# Nanobody recognition of a Bdellovibrio divalent cation tolerance protein

The target is a divalent cation tolerance protein from Bdellovibrio, and the binders are a ranked series of nanobody variants.

Target sequence: MILFYIPCPDKTSAQSIARTLLEEKLVGCANIIPGMESMYWWEGKLETSSEHILILKALNTPDAQSRITKRVEELHPYDVPCVMTLPVLGINPAFKNWLEESQR

Starting nanobody: EVQLVESGGGVVQPGGSLRLSCAASGFTFSSYSMSWVRQAPGKGPEWVSWISKGGYWKFYADSVKGRFTISRDNSKNTLYLQMNSLRPEDTALYYCARDLYFLPRIRTTYSSQGTLVTVSS

Predicted starting complex, target first:
Amino acid sequence: MILFYIPCPDKTSAQSIARTLLEEKLVGCANIIPGMESMYWWEGKLETSSEHILILKALNTPDAQSRITKRVEELHPYDVPCVMTLPVLGINPAFKNWLEESQR
Amino acid sequence: EVQLVESGGGVVQPGGSLRLSCAASGFTFSSYSMSWVRQAPGKGPEWVSWISKGGYWKFYADSVKGRFTISRDNSKNTLYLQMNSLRPEDTALYYCARDLYFLPRIRTTYSSQGTLVTVSS
């Protein structure tokens, strides 16, 4: 299993990316978390913005990371999105089996 | 060298249509979001429309929503603005801009010279 952490500017963009990747069978599950407050330096000022977090759950096939990252980059409204992969140390067998069936 | 070259401007009667084109060269066009901006005589710049690098996302100023359509063809490195139901207040110099949408912030990185659109009887 592999997770993807993807900040999105709004719910609509997160939903659109999630729907497309699920329909294409690239991922088995997506979670959309509202209420993310991002803080960053922009042109010398500390800025705060409201975003959504998109979490993608996928089978870790040989090309999964590169294929999913490329597809997210194509679909994302940002020109330079953050697409981070996170390793999964363990997963309960019943959920893993469900995920495998969902990406078939 | 980055270049953006517009075409398609001209004189049109109220209610008419025009299609603007912006040909891009000197950079990877498909890697950048793009905007149309207009400047009426004696006024400051007014943002008109924006399109994401993949073309999946489009936004419009309220003053043009429903009348103008932004599009792009990444295989031809070309940005378009279809302007329908034109009004005298749409008279302006129209130019395209290369943007960078990074974090929830947009920065214009290059602007073209512009093409004049005149809407008058």
């Amino acid at each position: 299993m592999i997770l993807f952490y993807i900040p999105c500017p709004d719910k609509t963009s997160a939903q659109s990316i999630a729907r497309t990747l699920l329909e294409e069978k690239l991922v088995g599950c997506a979670n959309i978390i509202p209420g993310m407050e991002s803080m960053y330096w922009w042109e010398g000022k500390l800025e705060t913005s409201s975003e959504h977090i998109l979490i993608l759950k996928a089978l870790n096939t040989p090309d999964a990371q590169s294929r999913i990252t490329k597809r997210v980059e194509e679909l994302h409204p940002y020109d330079v999105p953050c697409v981070m992969t996170l390793p999964v140390l363990g997963i309960n067998p019943a959920f893993k089996n469900w995920l495998e069936e969902s990406q078939r | 060298e980055v270049q953006l070259v517009e075409s398609g401007g001209g004189v049109v009667q109220p209610g008419g249509s025009l299609r603007l084109s912006c040909a891009a060269s000197g950079f990877t066009f498909s890697s950048y979001s793009m905007s149309w901006v207009r400047q009426a005589p004696g006024k400051g710049p007014e943002w008109v429309s924006w399109i994401s690098k993949g073309g999946y996302w489009k936004f419009y100023a309220d003053s043009v929503k429903g009348r103008f359509t932004i599009s792009r063809d990444n295989s031809k490195n070309t940005l378009y603005l279809q302007m329908n139901s034109l009004r005298p207040e749409d008279t302006a110099l129209y130019y395209c801009a290369r943007d960078l949408y990074f974090l929830p912030r947009i920065r214009t990185t290059y602007s073209s010279q512009g093409t004049l659109v005149t809407v008058s009887s």

Numbering runs sequentially along each chain, without an antibody scheme. The site on the target spans a loop from H76 to P81 that carries the acidic D79, neighboring helical residues such as S13 and L75, and strands bearing Y40, W42 and E47. All structures are predicted, and every binding outcome is inferred from them rather than measured.

Each mutant is made from and compared with the reference, the best design so far, initially the starting nanobody.

## 1. Y32A and K53G

If Y32A and K53G are made, predicted binding is far poorer. In the reference, K53 of the binder's CDR2 loop hydrogen-bonds to the target backbone at E73 and D79, while Y32 of CDR1 only grazes D79. The mutant cannot be placed reliably. Losing the lysine is a plausible cause, but the two mutations are not separated.

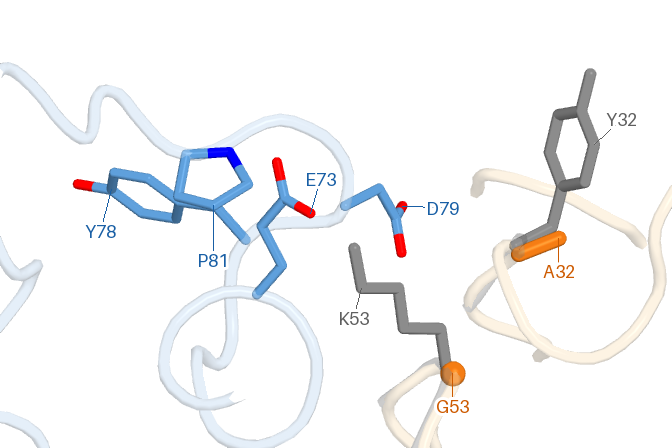
K53G and Y32A are overlaid on the reference pose near target E73 and D79, with old side chains gray, new ones orange and target residues blue. The close-ups each come from a single predicted structure, whose polar contacts are dashed; the text counts only contacts that most of the models share.

## 2. K53N

With K53N, predicted binding goes down sharply. The model finds no dependable arrangement for the complex. Asparagine can donate hydrogen bonds, but it is shorter than lysine and uncharged, so it probably cannot engage the same target backbone oxygens.

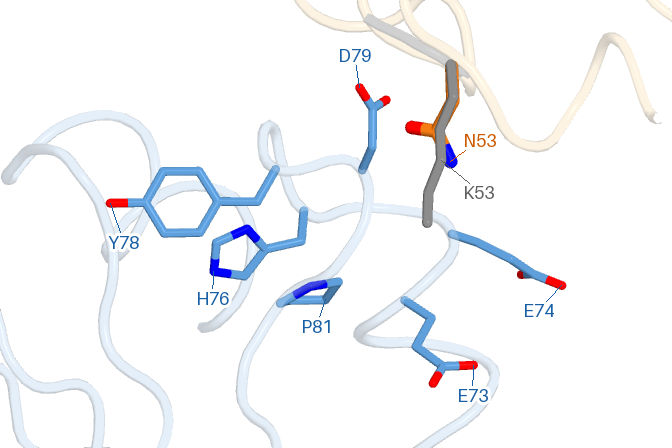
K53N is overlaid on the reference pose near target E73, H76 and D79.

## 3. L103I and R105L

Together, L103I and R105L are predicted to be strongly unfavorable for binding. Both original CDR3 residues rest against target Y40 and W42, and R105 adds a hydrogen bond to Y40 and a salt bridge to E47. A leucine side chain can form neither polar link, while isoleucine at 103 branches closer to the backbone. The mutant's placement is uncertain, and either mutation could contribute.

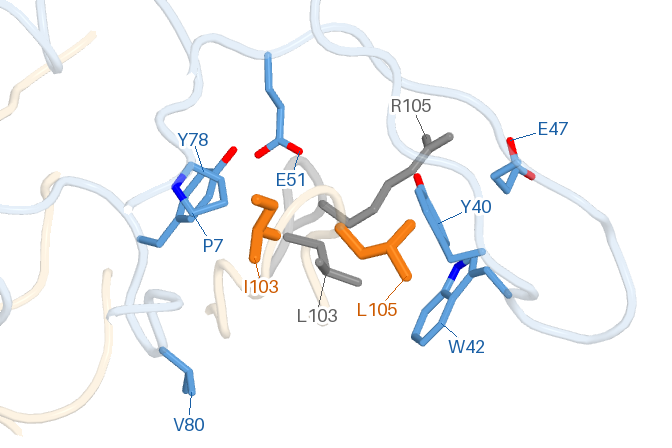
L103I and R105L are shown with target Y40, W42 and E47.

## 4. G54T and Y101D

For the binder carrying G54T and Y101D, modelled association is heavily disfavored relative to the reference. Binder G54 has no lasting contact, whereas Y101 of CDR3 lies against target P77 and Y78 and hydrogen-bonds to D79 through its backbone. No reliable complex emerges. Aspartate removes the ring and may repel D79, though threonine could also strain CDR2.

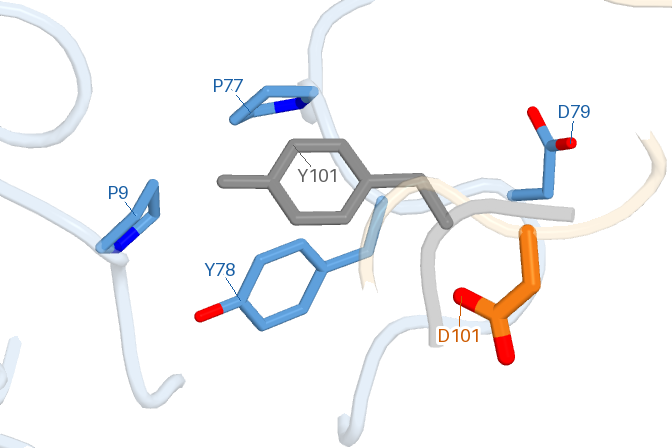
Y101D is shown with target P77, Y78 and D79.

## 5. R105E

With R105E, the modelled complex seems much more loosely bound. The mutation puts a negative charge where the binder's arginine pairs with target E47. Repulsion in place of a salt bridge is a reasonable inference, although the new contacts cannot be assigned.

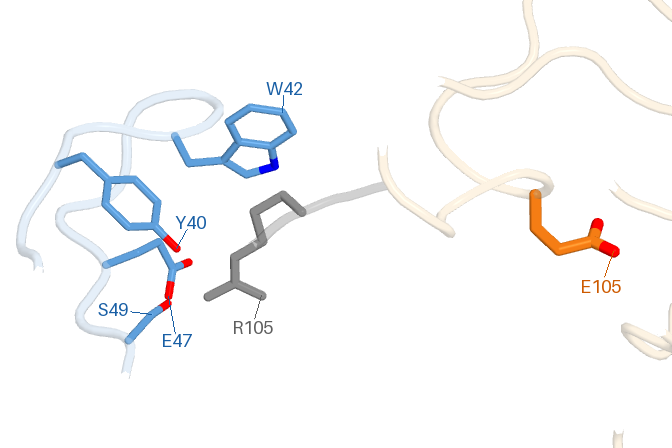
R105E is overlaid on the reference pose near target Y40, W42 and E47.

## 6. W57L

Once W57L is made, the predicted interaction is severely undermined. W57 of CDR2 covers target T12, S13, S16 and P77 and hydrogen-bonds to the backbone of L75. Leucine offers neither a flat ring nor a side-chain donor, which may explain why the mutant finds no convincing fit.

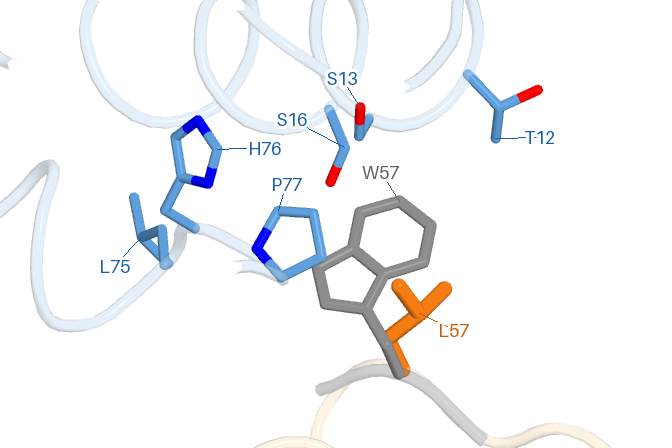
W57L is overlaid on the reference pose near target S13, L75 and P77.

## 7. L100I and Y101F

If L100I and Y101F are made, binding is expected to be comparable, and the reference stands. Binder I100 meets target D79 as leucine does. F101 retains the contacts with target P77 and Y78 and the backbone hydrogen bonds to D79, suggesting that the tyrosine hydroxyl is dispensable.

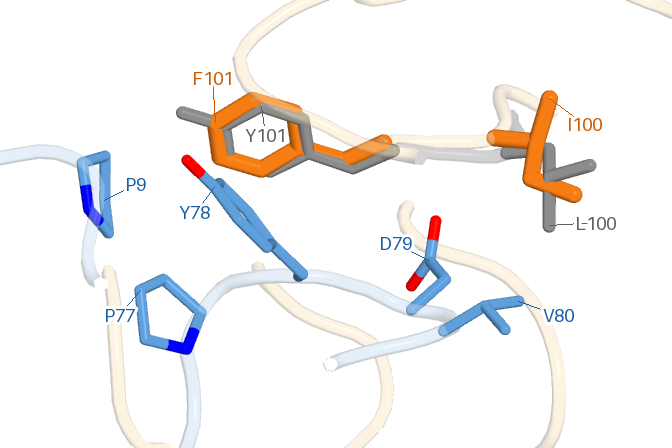
L100I and Y101F are shown with target P77, Y78 and D79.

## 8. S31R and W57Y

With S31R and W57Y, predicted binding stays about where it is, and neither is kept. Position 31 in CDR1 remains at the fringe of target D79. Y57 gives up target T12 and S16 but retains S13, P77 and the hydrogen bond to L75. Nearby, binder K53 trades its bond to the target backbone at D79 for bonds at H76 and Y78.

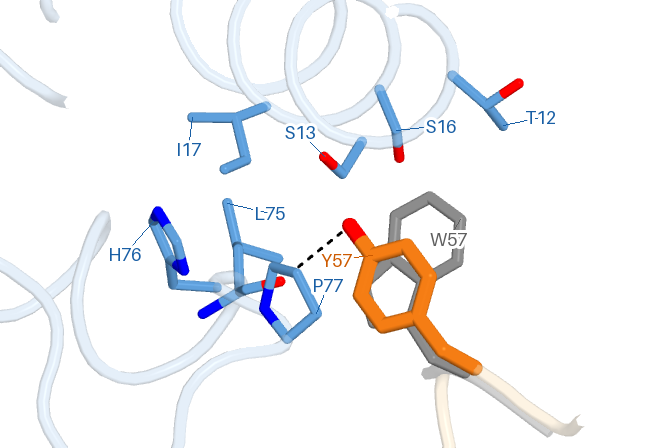
W57Y is shown with target S13, L75 and P77.

## 9. K53Y

K53Y is computed to be highly unfavorable for binding. A bulky neutral ring replaces the lysine that reaches target E73 and D79, and the binder's position becomes uncertain. Since asparagine also fares badly, this stretch of backbone appears to prefer a long, flexible, positively charged donor.

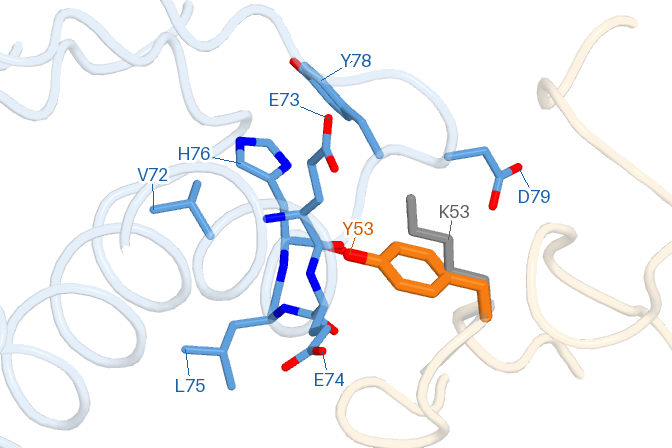
K53Y is overlaid on the reference pose near target E73, H76 and D79.

## 10. D99Y

For the binder carrying D99Y, predicted association is on par with the reference, which is retained. Either residue at this position, at the start of CDR3, only brushes target D79. Binder Y56 gains a hydrogen bond to target R71, and binder Y101 settles against D79, without evident net benefit.

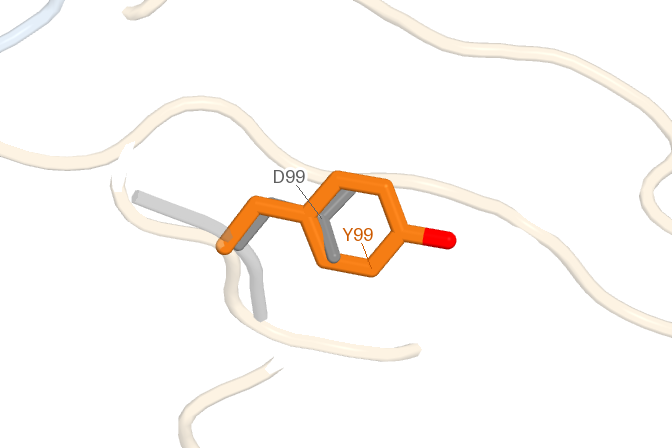
D99Y is shown with no target residue close enough to be drawn.

## 11. W57Y

With W57Y alone, the modelled complex seems about as tightly bound, and the reference is unchanged. Tyrosine again contacts target S13 and P77 and bonds to the L75 backbone. Binder K53 switches partners as in mutant 8, Y101 reaches target P9, and R107 loses its salt bridge to target E43. The contrast with leucine suggests that position 57 needs an aromatic ring bearing a donor.

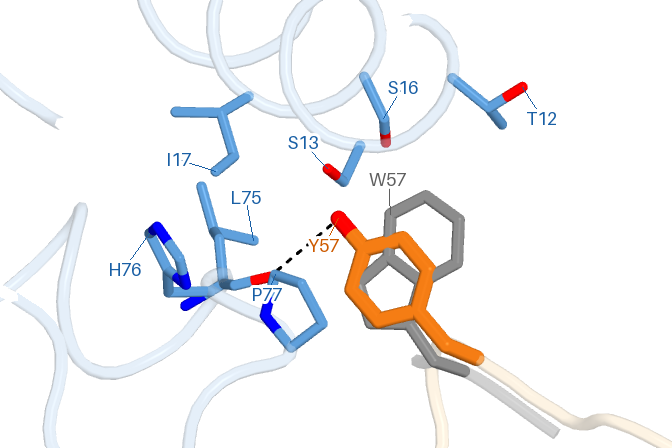
W57Y is shown among target T12, S13, S16, L75 and P77.

## 12. F102M and R105E

Once F102M and R105E are made, the predicted interaction is greatly weakened. In the reference, F102 of CDR3 sits against target W42 and V80, but the mutant has no trustworthy geometry. R105E alone produces a large loss, so little can be concluded about methionine.

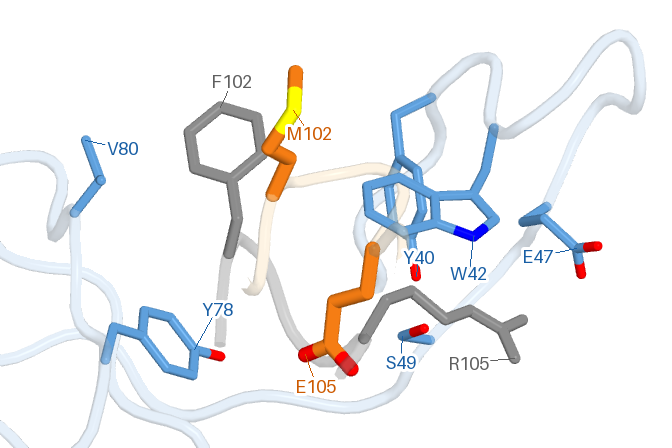
F102M and R105E are overlaid on the reference pose near target W42, E47 and V80.

## 13. R107I

If R107I is made, predicted binding is comparable, and the mutation is not carried forward. This CDR3 position exchanges a salt bridge with target E43 for nonpolar contact with W42, which may compensate. Binder R105 loses its hydrogen bond to target Y40 and its packing against E47, but keeps the salt bridge.

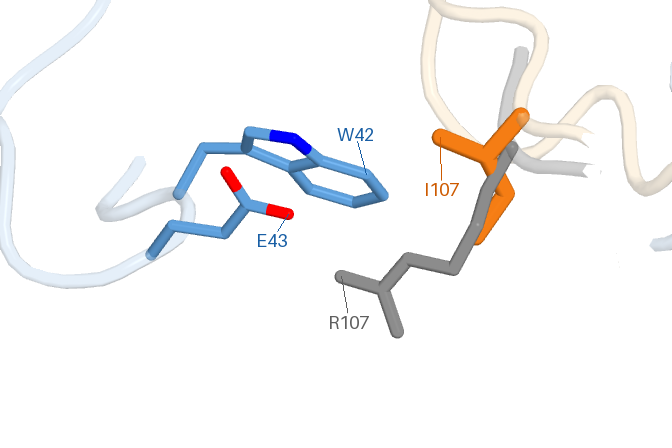
R107I is shown with target W42 and E43.

## 14. R105Y

With R105Y, computed binding falls steeply. Tyrosine could in principle lie against target Y40 and W42 as arginine does, yet no well-defined complex results. The missing positive charge opposite target E47 is a likely reason.

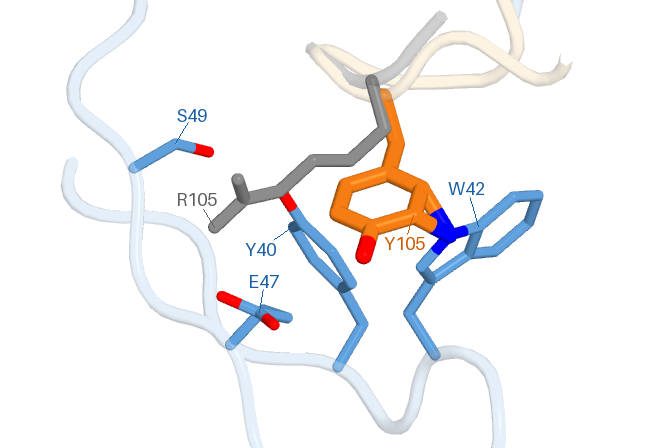
R105Y is shown with target Y40, W42 and E47.

## 15. R105H

R105H is predicted to be unfavorable for binding, though less so than the other replacements here. Histidine is shorter than arginine and mostly neutral, so it probably pairs poorly with target E47. With the placement again uncertain, contacts do not explain the milder loss.

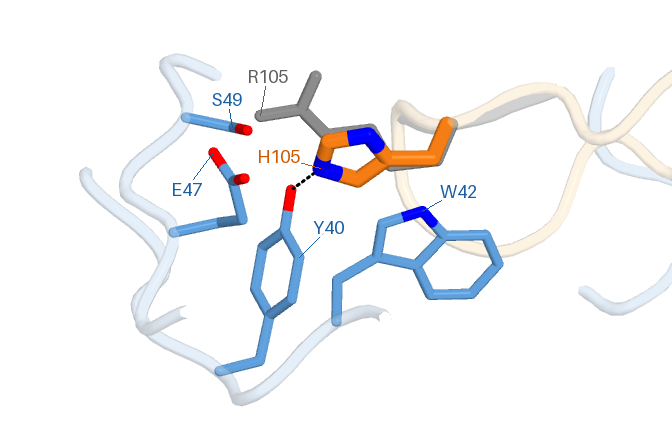
R105H is shown with target Y40, W42 and E47.

## 16. F102I

For the binder carrying F102I, predicted association is favored over the reference, and this mutant takes its place. Isoleucine touches the same target residues as phenylalanine, W42 and V80, so the contacts alone do not explain the gain. A smaller, branched side chain may fit this nonpolar patch more comfortably.

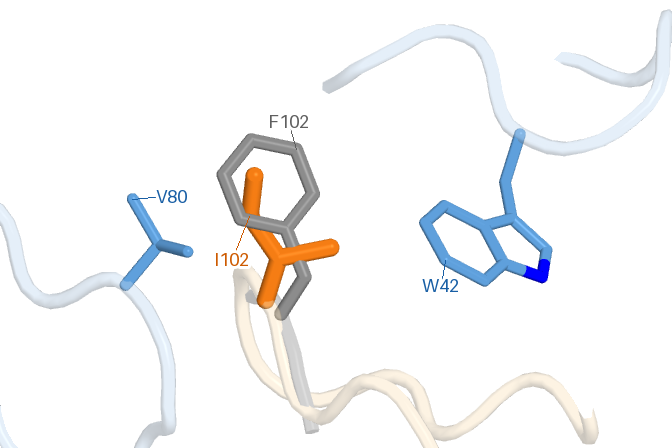
F102I is shown with target W42 and V80.

## 17. D99K and P104N

With D99K and P104N added to the F102I reference, the modelled complex seems more tightly bound, and both are kept. P104 of CDR3 rests on target Y40, S49, E51 and Y78. N104 instead hydrogen-bonds to the target backbone at P9 and S50, lies against P9 and Y78, and bonds to Y78 through its own backbone. Binder L103 gains a backbone hydrogen bond to target S49, while binder Y101 gains contact with target P9 and loses a backbone bond to V80.

Asparagine supplies donors that proline lacks, which may suit these exposed backbone groups. K99 remains marginal to target D79, but its positive charge could ease repulsion. Neither mutation can be credited alone.

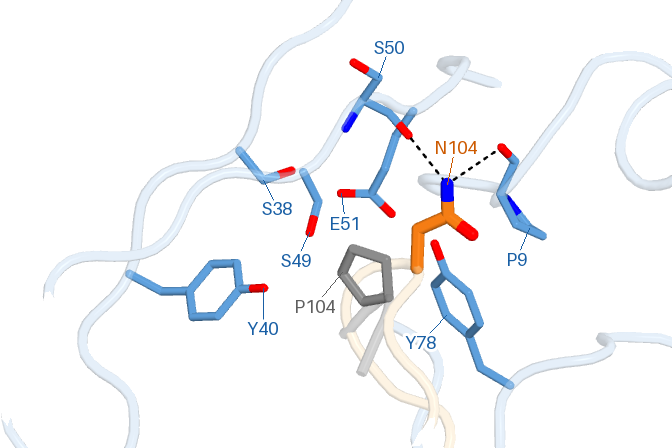
P104N is shown with target P9, S49, S50 and Y78.

## What the target wants from a binder

The best design carries D99K, F102I and P104N. Its predicted binding is far better than that of the start, and its interface is modelled with moderate confidence.

Final nanobody: EVQLVESGGGVVQPGGSLRLSCAASGFTFSSYSMSWVRQAPGKGPEWVSWISKGGYWKFYADSVKGRFTISRDNSKNTLYLQMNSLRPEDTALYYCARKLYILNRIRTTYSSQGTLVTVSS

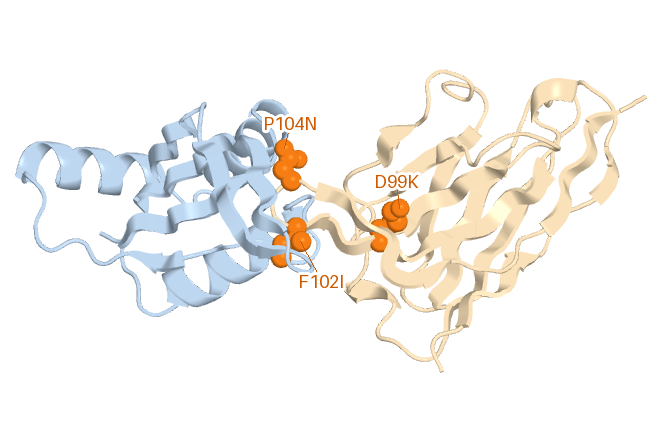
The final complex is shown with the target pale blue, the binder pale orange and the side chains changed by D99K, F102I and P104N as orange spheres.

The predictions favor long, positive side chains at two binder positions: lysine at 53, for the target backbone around D79, and arginine at 105, for E47 and Y40. They also favor an aromatic donor at 57, either tryptophan or tyrosine, against target P77 and L75. Tyrosine or phenylalanine serves at 101, whose backbone joins binder S33 in hydrogen-bonding to target D79. Isoleucine is preferred to phenylalanine at 102, beside target V80, and asparagine at 104 is favored in combination with lysine at 99.

Binder positions 31, 100 and 107 appear to tolerate the replacements tried. The predictions argue against replacing K53 or R105, against leucine at 57 and, less certainly, against an acidic residue at 101.